# Mutating an antibody against Parvimonas micra acyl carrier protein

Target sequence: MLEKVREILVESLNIEGSEVVPTARLNEDLGIDSLSSIELALEIESEFDIKIEDEELMKLQTVQDVIDIINSKTK

Starting antibody Fv, its heavy (HC) and light (LC) chains each numbered sequentially: VH: EVQLVESGGGLVQPGGSLRLSCATSGYSLRRIKVHWVRQAPGKGLEWVASIKRRRDHSNYNQRFKGRFTISLDKSKRTAYLQMNSLRAEDTAVYYCASRKHTVFLYWGQGTLVTVSS VL: DIQMTQSPSSLSASVGDRVTITCRASQSLIYGNILLLHWYQQKPGKAPKVLISYALNLQSGVPSRFSGSGSGTDFTLTISSLQPEDFATYYCQHRRRWAFTFGQGTKVEIK

This is the structural model for those sequences.
Amino acid sequence: MLEKVREILVESLNIEGSEVVPTARLNEDLGIDSLSSIELALEIESEFDIKIEDEELMKLQTVQDVIDIINSKTK
Amino acid sequence: EVQLVESGGGLVQPGGSLRLSCATSGYSLRRIKVHWVRQAPGKGLEWVASIKRRRDHSNYNQRFKGRFTISLDKSKRTAYLQMNSLRAEDTAVYYCASRKHTVFLYWGQGTLVTVSS
Amino acid sequence: DIQMTQSPSSLSASVGDRVTITCRASQSLIYGNILLLHWYQQKPGKAPKVLISYALNLQSGVPSRFSGSGSGTDFTLTISSLQPEDFATYYCQHRRRWAFTFGQGTKVEIK
Repeated sequence: MLEKVREILVESLNIEGSEVVPTARLNEDLGIDSLSSIELALEIESEFDIKIEDEELMKLQTVQDVIDIINSKTK
Repeated sequence: EVQLVESGGGLVQPGGSLRLSCATSGYSLRRIKVHWVRQAPGKGLEWVASIKRRRDHSNYNQRFKGRFTISLDKSKRTAYLQMNSLRAEDTAVYYCASRKHTVFLYWGQGTLVTVSS
Repeated sequence: DIQMTQSPSSLSASVGDRVTITCRASQSLIYGNILLLHWYQQKPGKAPKVLISYALNLQSGVPSRFSGSGSGTDFTLTISSLQPEDFATYYCQHRRRWAFTFGQGTKVEIK
């Protein structure tokens, strides 16, 4: 799952792939701002055919949080 | 500066095939994101398909499922739209476009496809 | 699928008039406190050009007579004083997951 999330972050948001580790904070470590957070969520919904609600989006702080929400909605 | 140039439009018979090209410049290889948007004469804009860096990141408007295929040749920095089983209602100007986040910021000039006997 | 309906489909107005175009969505376009709706202008024979992003944000180089407003399901593009070069068709646009949807367009004709 980490590799798929890394690929989305690299391709869609131009994040350096080596910086994408489970503990990386989306804003503070990867520089993902509000608009980029929306784009990330939309790309994940598209890639995995899932729905991320507003409340869930606002709770995503780390790469691991992104992995966890994908796993919770696909398994 | 991002630039997009379409080519390959023309007259084609119903049931025929045509491949459109979208030459891109001003992108890094990792950031190539191409969309096709069409506009039938006198009608509105209709999103057709998208592709990112690799073919497994392509998405389609379901109206065109199975007839249209988008692809990307990274070495030529060129996206393609393969259109098969063309019908008269596929007559349109086809634009390639690129987005920043969810906004179509960059557009080509368009290429006309006419499907007629 | 989110349907977007623009109103009116066409209008005719004089130079200097205030023009209002609406876009109504079948579901809310708010996501993460962002309004996922954009406005485009298309002049005859030319590619579309973005005017307003995220419902409210005027794009660089777009005249200040253009403005966007609204939230949720109802959005408005306003031209405060119509100019001859504003003869065009205007589109709203939204993205949901992998799909991108345009409104049907509003044609503005100058009397």

Every structure and binding outcome here is a computational prediction, not a measurement.

## HC Thr102 to Ser, LC Tyr31 to Arg

HC Thr102 grazes target Leu42, while LC Tyr31 lies against target Ile38, Ala41, Leu42, Asp54 and Leu57. What do serine and arginine bring?

Result: Predicted binding is much stronger, and this mutant becomes the baseline. HC Ser102 hydrogen-bonds to target Glu39 through backbone and side chain. LC Arg31 keeps tyrosine's hydrogen bond to the target's Ile52 backbone and adds salt bridges to Glu45 and Asp54. Both plausibly suit this acidic surface.

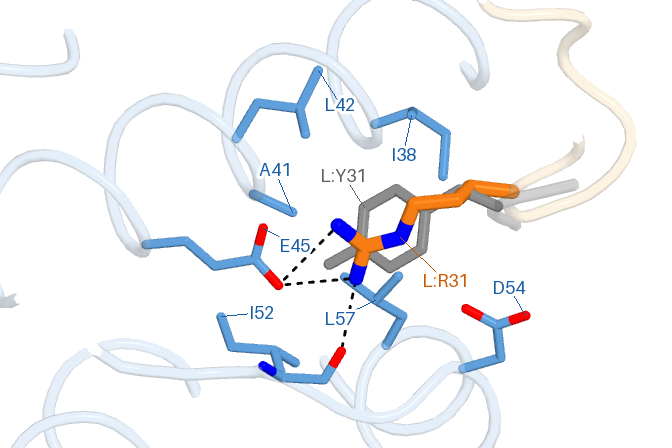
LC Tyr31 (gray) to Arg (orange), with target residues including Glu45, Ile52 and Asp54 in blue. The close-ups each come from a single predicted structure, whose polar contacts are dashed; the text counts only contacts that most of the models share.

## HC Arg53 to Asn, HC Asn59 to Gly, HC Ser102 to Thr, LC Leu36 to His

HC Arg53 pairs with target Glu11, HC Asn59 skims Ser46, HC Ser102 bonds to Glu39, and LC Leu36 covers Ile38 and Leu42. Can all four change?

Result: Predicted binding is much weaker. No reliable pose emerges, so contacts cannot explain why.

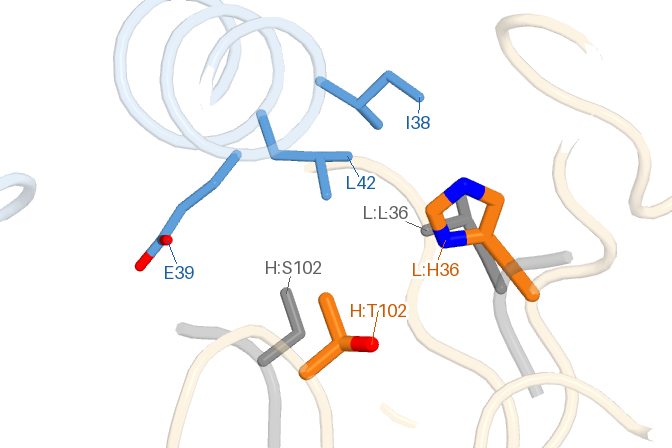
LC Leu36 to His and HC Ser102 to Thr, with target Ile38, Glu39 and Leu42.

## LC Tyr54 to Asp, LC Arg97 to Met

LC Tyr54 touches target Leu35 and hydrogen-bonds to Glu39; LC Arg97 pairs with target Asp49. What does lowering the net charge do?

Result: It greatly weakens predicted binding. Methionine packs without a salt bridge, and LC Asp54 sits near target Glu39, probably repelling it.

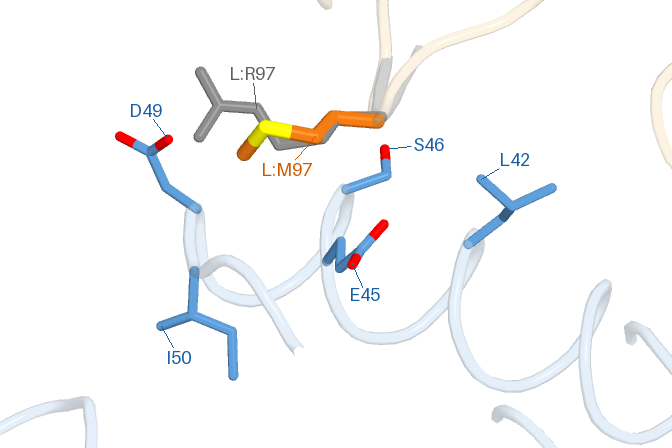
LC Arg97 to Met, beside target Glu45, Asp49 and Ile50.

## HC Arg53 to Leu, HC Ser102 to Thr, LC Arg31 to Tyr, LC Leu36 to Met

The first three residues engage target acids, and LC Leu36 meets target Ile38 and Leu42. How do two reversions and two hydrophobic replacements fare?

Result: Predicted binding is far weaker. Their polar links to target Glu11, Glu39, Glu45 and Asp54 disappear, a likely cause.

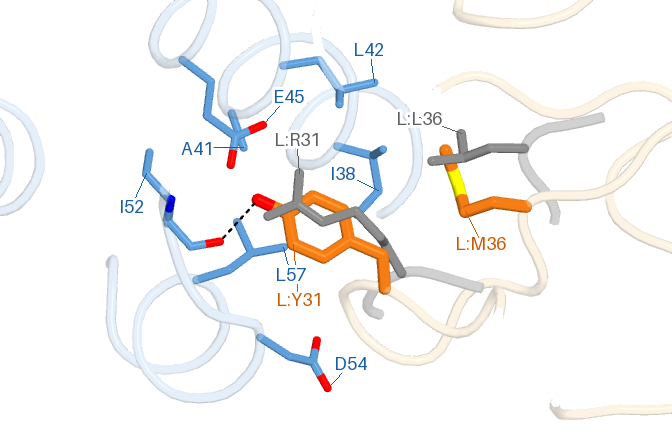
LC Arg31 to Tyr and LC Leu36 to Met, near target Ile38, Glu45 and Asp54.

## HC Arg53 to Lys, HC Arg99 to Gly, HC Ser102 to Pro, LC Tyr54 to Trp

The arginines pair with target Glu11 and Glu43, while serine and tyrosine hydrogen-bond to Glu39. Are they replaceable?

Result: This mutant has much weaker predicted binding. Tryptophan spreads onto target Ile38 and Leu42, but apparently cannot offset the lost polar bonds at all four positions.

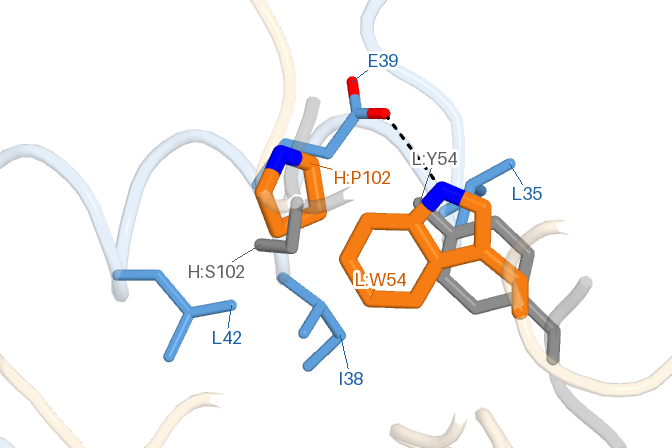
LC Tyr54 to Trp and HC Ser102 to Pro, around target Leu35 and Glu39.

## LC Ile34 to Trp, LC Tyr54 to Phe

LC Ile34 rests on target Leu35 and Ile38, and LC Tyr54 bonds to target Glu39. What follows from adding bulk and removing a hydroxyl?

Result: Predicted binding weakens sharply. Tryptophan gains a hydrogen bond to target Ser34, but phenylalanine makes none to Glu39. The missing hydroxyl is a plausible cause, though the bulk may contribute.

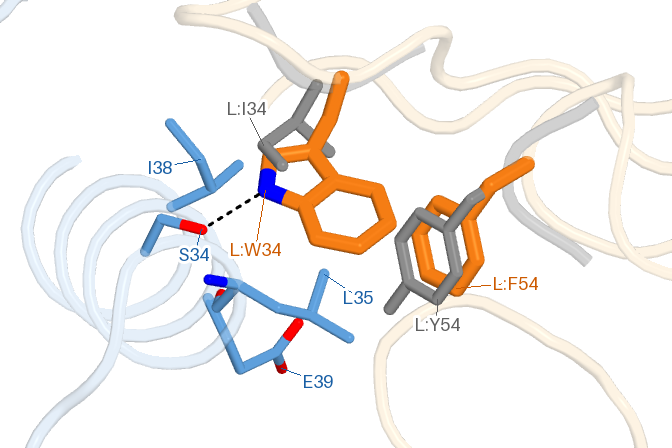
LC Ile34 to Trp and LC Tyr54 to Phe, with target Ser34, Leu35 and Glu39.

## HC His101 to Lys, LC Gly32 to Asn

HC His101 leans on target Glu39, and LC Gly32 hardly reaches target Ile38 and Asp54. Does greater reach matter?

Result: Predicted binding is about the same. Lysine hydrogen-bonds to target Ser36 and asparagine reaches Met58, added contacts with no evident benefit.

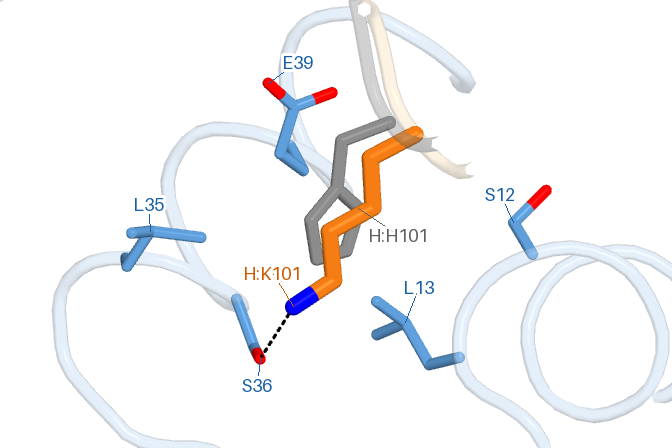
HC His101 to Lys, near target Leu35, Ser36 and Glu39.

## HC Arg31 to Lys, LC Arg97 to Ser

HC Arg31 hydrogen-bonds to target Asn14, and LC Arg97 pairs with target Asp49. Are these arginines needed?

Result: Predicted binding hardly moves. Lysine preserves the hydrogen bond while serine drops the salt bridge, which therefore seems dispensable.

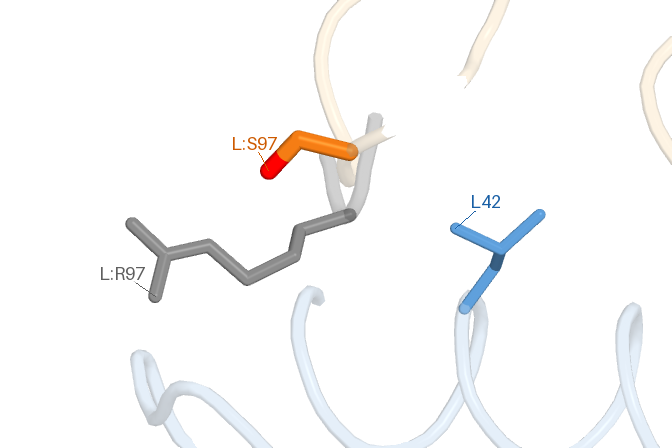
LC Arg97 to Ser near target Leu42, with the old binder overlaid on the new pose.

## LC Ile34 to Val, LC Trp98 to Ala

LC Ile34 contacts target Leu35 and Ile38; LC Trp98 contacts target Ser46. What if both shrink?

Result: Predicted binding holds level. Both smaller residues keep those partners, suggesting the bulk is unnecessary.

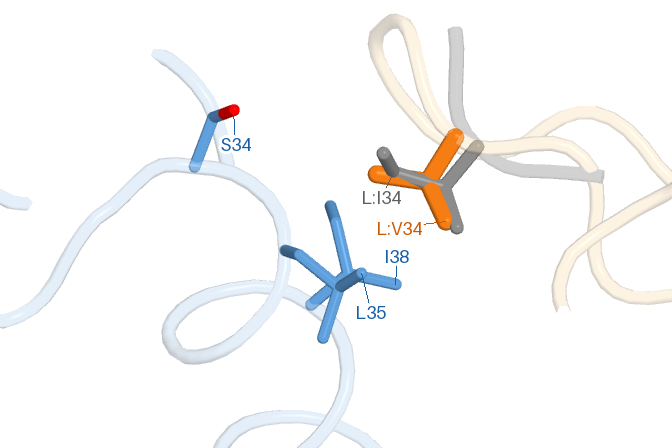
LC Ile34 to Val, beside target Ser34, Leu35 and Ile38.

## HC Arg30 to Thr, HC Lys52 to Asn, LC Ile30 to Leu, LC Gly32 to Leu

HC Lys52 bridges target Glu43 and Glu47, while the others only brush the target. Where does the balance fall?

Result: Predicted binding is essentially unchanged. HC Asn52 trades both bridges for a hydrogen bond to target Glu11. LC Leu32 may compensate by covering target Ile38, Leu57 and Met58.

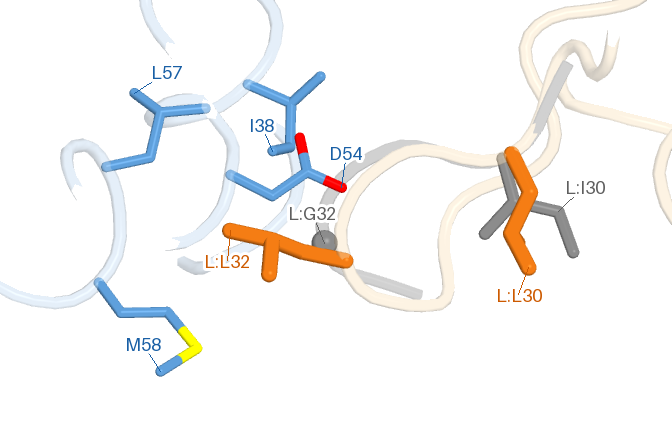
LC Gly32 to Leu and LC Ile30 to Leu, near target Asp54, Leu57 and Met58.

## HC Arg54 to Tyr, LC Arg31 to Lys

HC Arg54 pairs with target Glu7, and LC Arg31 with target Glu45 and Asp54. Can tyrosine and lysine stand in?

Result: Predicted binding stays similar. Tyrosine merely touches target Glu7, but lysine keeps the bonds to Glu45 and the Ile52 backbone, so either long cation seems suitable there.

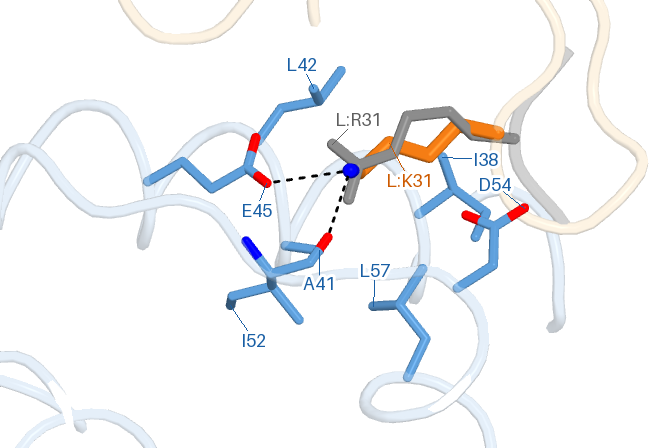
LC Arg31 to Lys, with target Glu45, Ile52 and Asp54.

## HC Arg31 to Asn, LC Arg31 to Val

HC Arg31 bonds to target Asn14, and LC Arg31 to target Glu45, Ile52 and Asp54. What about short, neutral replacements?

Result: Predicted binding is weaker. Asparagine only skims the target and valine contacts just its Ile38, probably lacking the reach and charge needed.

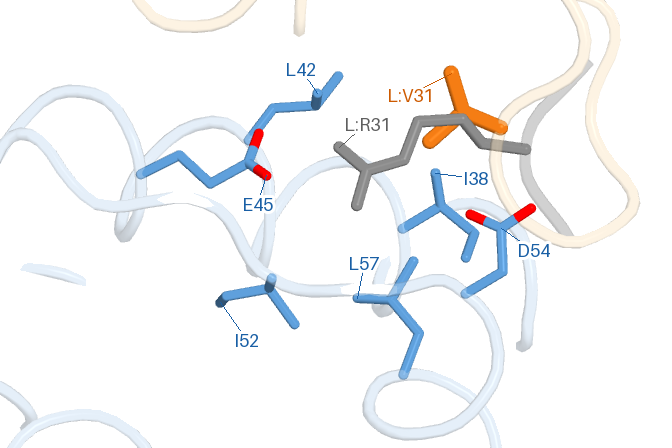
LC Arg31 to Val, near target Ile38, Glu45 and Asp54.

## HC Arg99 to Thr, LC Leu36 to Gln, LC Tyr54 to Ile, LC Arg95 to Leu

Both arginines pair with target Glu43, LC Arg95 and LC Tyr54 engage Glu39, and LC Leu36 meets Ile38 and Leu42. How does this target helix take new partners?

Result: Predicted binding becomes much weaker. These positions lose their bonds to both glutamates, and new salt bridges from HC Lys33 appear insufficient.

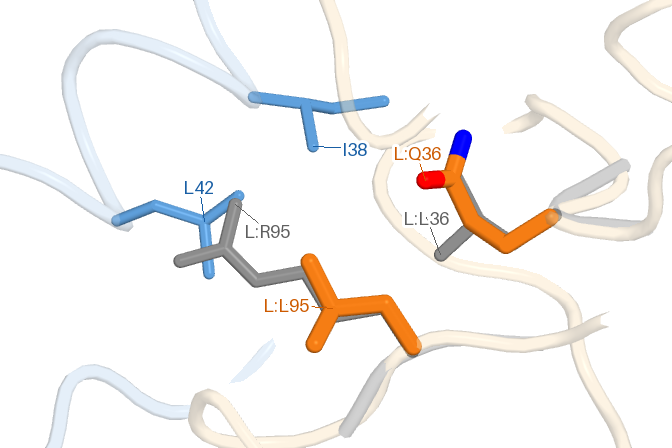
LC Arg95 to Leu and LC Leu36 to Gln near target Ile38 and Leu42, with the old binder overlaid on the new pose.

## HC Arg55 to Asn, HC His101 to Phe, LC Arg96 to Asp, LC Arg97 to Ser

HC Arg55 and LC Arg96 lack steady partners, HC His101 touches target Glu39, and LC Arg97 pairs with target Asp49. What comes of three fewer arginines and a nonpolar ring?

Result: Predicted binding is stronger, and all four mutations enter the baseline. Phenylalanine nestles against target Leu13, Leu35, Ser36 and Glu39. Asparagine and serine hydrogen-bond to target Glu47 and Glu45 respectively, while aspartate pairs with Lys51. Any of these could contribute.

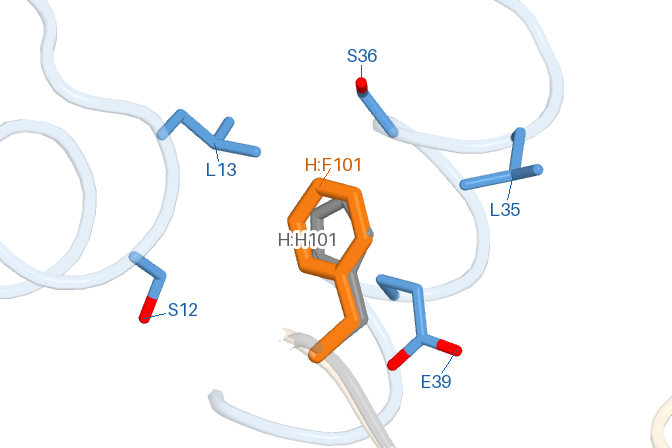
HC His101 to Phe, among target Leu13, Leu35, Ser36 and Glu39.

## HC Lys33 to Leu, HC Phe101 to Ser, LC Tyr54 to Leu, LC Arg95 to Lys

HC Lys33 bonds to target Ser12, HC Phe101 covers target Leu13 and Leu35, and both LC residues engage target Glu39. Is there room for change?

Result: Predicted binding is far weaker. Serine bonds to target Glu39, but all the contacts just named vanish, probably outweighing that gain.

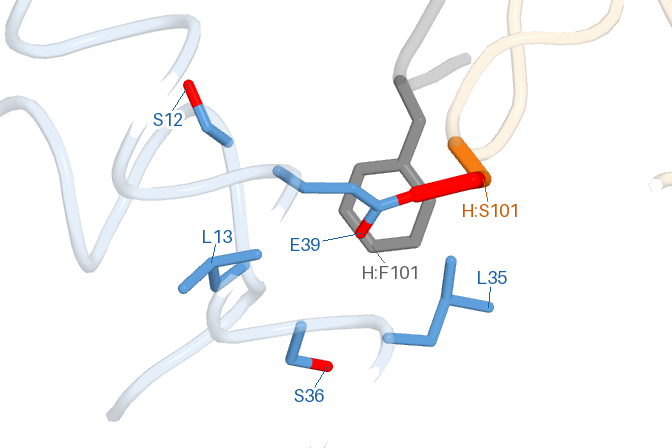
HC Phe101 to Ser, with target Leu13, Leu35 and Glu39.

## HC Phe101 to Tyr, HC Ser102 to Ala, LC Gly32 to Ser, LC Tyr54 to Lys

HC Phe101, HC Ser102 and LC Tyr54 surround target Glu39; LC Gly32 grazes target Asp54. What does relocating the hydroxyls do?

Result: It leaves predicted binding much weaker. The new tyrosine sits loosely, and neither alanine nor lysine bonds to target Glu39, likely costing more than a new backbone bond to Asp54 returns.

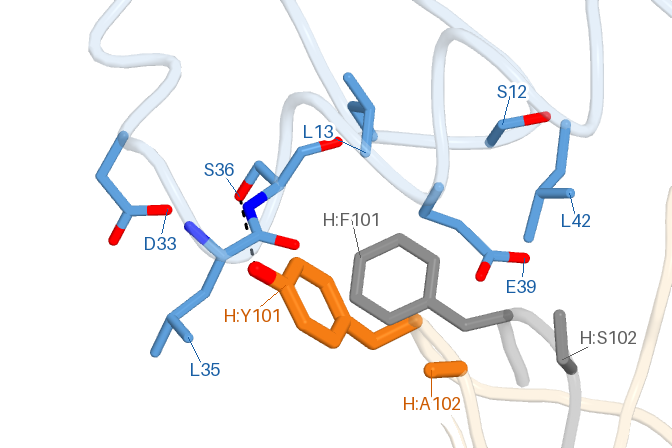
HC Phe101 to Tyr and HC Ser102 to Ala, around target Leu35 and Glu39.

## HC Arg30 to Thr, LC Trp98 to Ala

HC Arg30 brushes target Glu11, and LC Trp98 rests on target Ser46. How do these previously tried mutations behave together?

Result: Predicted binding is stronger, and both join the baseline. Their own contacts are unchanged, so the benefit may be indirect: HC Lys33 gains a salt bridge to target Glu43, and LC Arg95 a hydrogen bond to target Ser46.

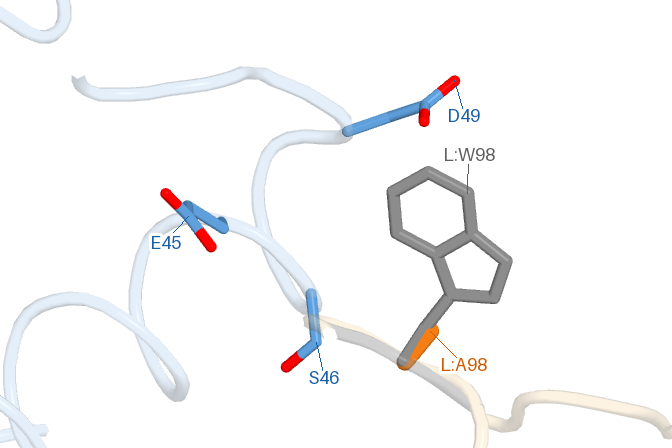
LC Trp98 to Ala, beside target Glu45, Ser46 and Asp49.

## HC Arg54 to Lys, HC Phe101 to Tyr, LC Gly32 to Trp, LC Asp96 to Ser

HC Arg54 now bridges target Glu7, Glu11 and Glu47, HC Phe101 covers target Leu13 and Leu35, and both LC residues make only glancing contact. How do the replacements compare?

Result: Predicted binding is much weaker. Tryptophan packs widely, yet lysine loses all three bridges. That loss may be responsible, as may HC Tyr101, now seen in two much weaker predictions.

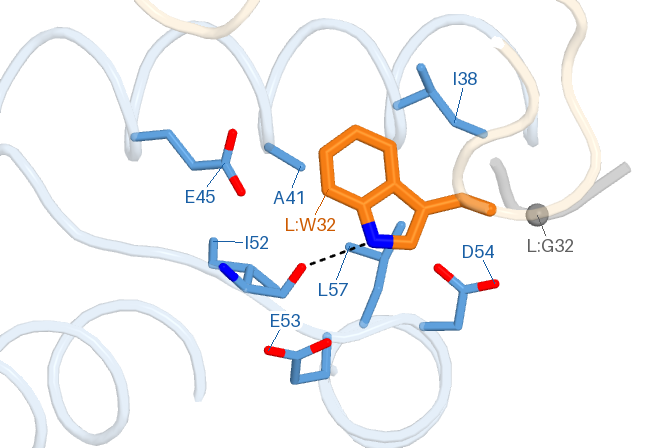
LC Gly32 to Trp, among target Ile38, Glu45, Ile52 and Asp54.

## The final design and what the target wants

The best design is the baseline completed by HC Arg30 to Thr and LC Trp98 to Ala. Its predicted binding is much stronger than the starting antibody's, and its interface is modelled with confidence.

Final sequence: VH: EVQLVESGGGLVQPGGSLRLSCATSGYSLTRIKVHWVRQAPGKGLEWVASIKRRNDHSNYNQRFKGRFTISLDKSKRTAYLQMNSLRAEDTAVYYCASRKFSVFLYWGQGTLVTVSS VL: DIQMTQSPSSLSASVGDRVTITCRASQSLIRGNILLLHWYQQKPGKAPKVLISYALNLQSGVPSRFSGSGSGTDFTLTISSLQPEDFATYYCQHRDSAAFTFGQGTKVEIK

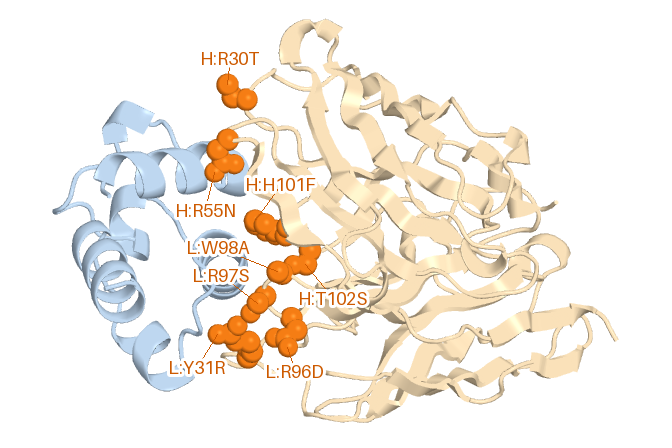
The final complex, with the target pale blue, the binder pale orange and mutated side chains as orange spheres.

The predictions favor hydrogen-bond donors around target Glu39, namely small HC Ser102 and aromatic LC Tyr54. They also favor long cations facing acids: LC Arg31 or lysine at target Glu45, LC Arg95 and HC Arg99 at target Glu43, and HC Arg54 at target Glu7, Glu11 and Glu47. Nonpolar HC Phe101, LC Ile34 and LC Leu36 suit the target's Leu13, Leu35, Ile38 and Leu42, while smaller residues suffice at HC 30, LC 97 and LC 98.

Because the mutations come in groups, these roles are inferences. Still, the predictions disfavor stripping hydrogen bonds from target Glu39, placing an acid beside it, or trading central salt bridges for bulk.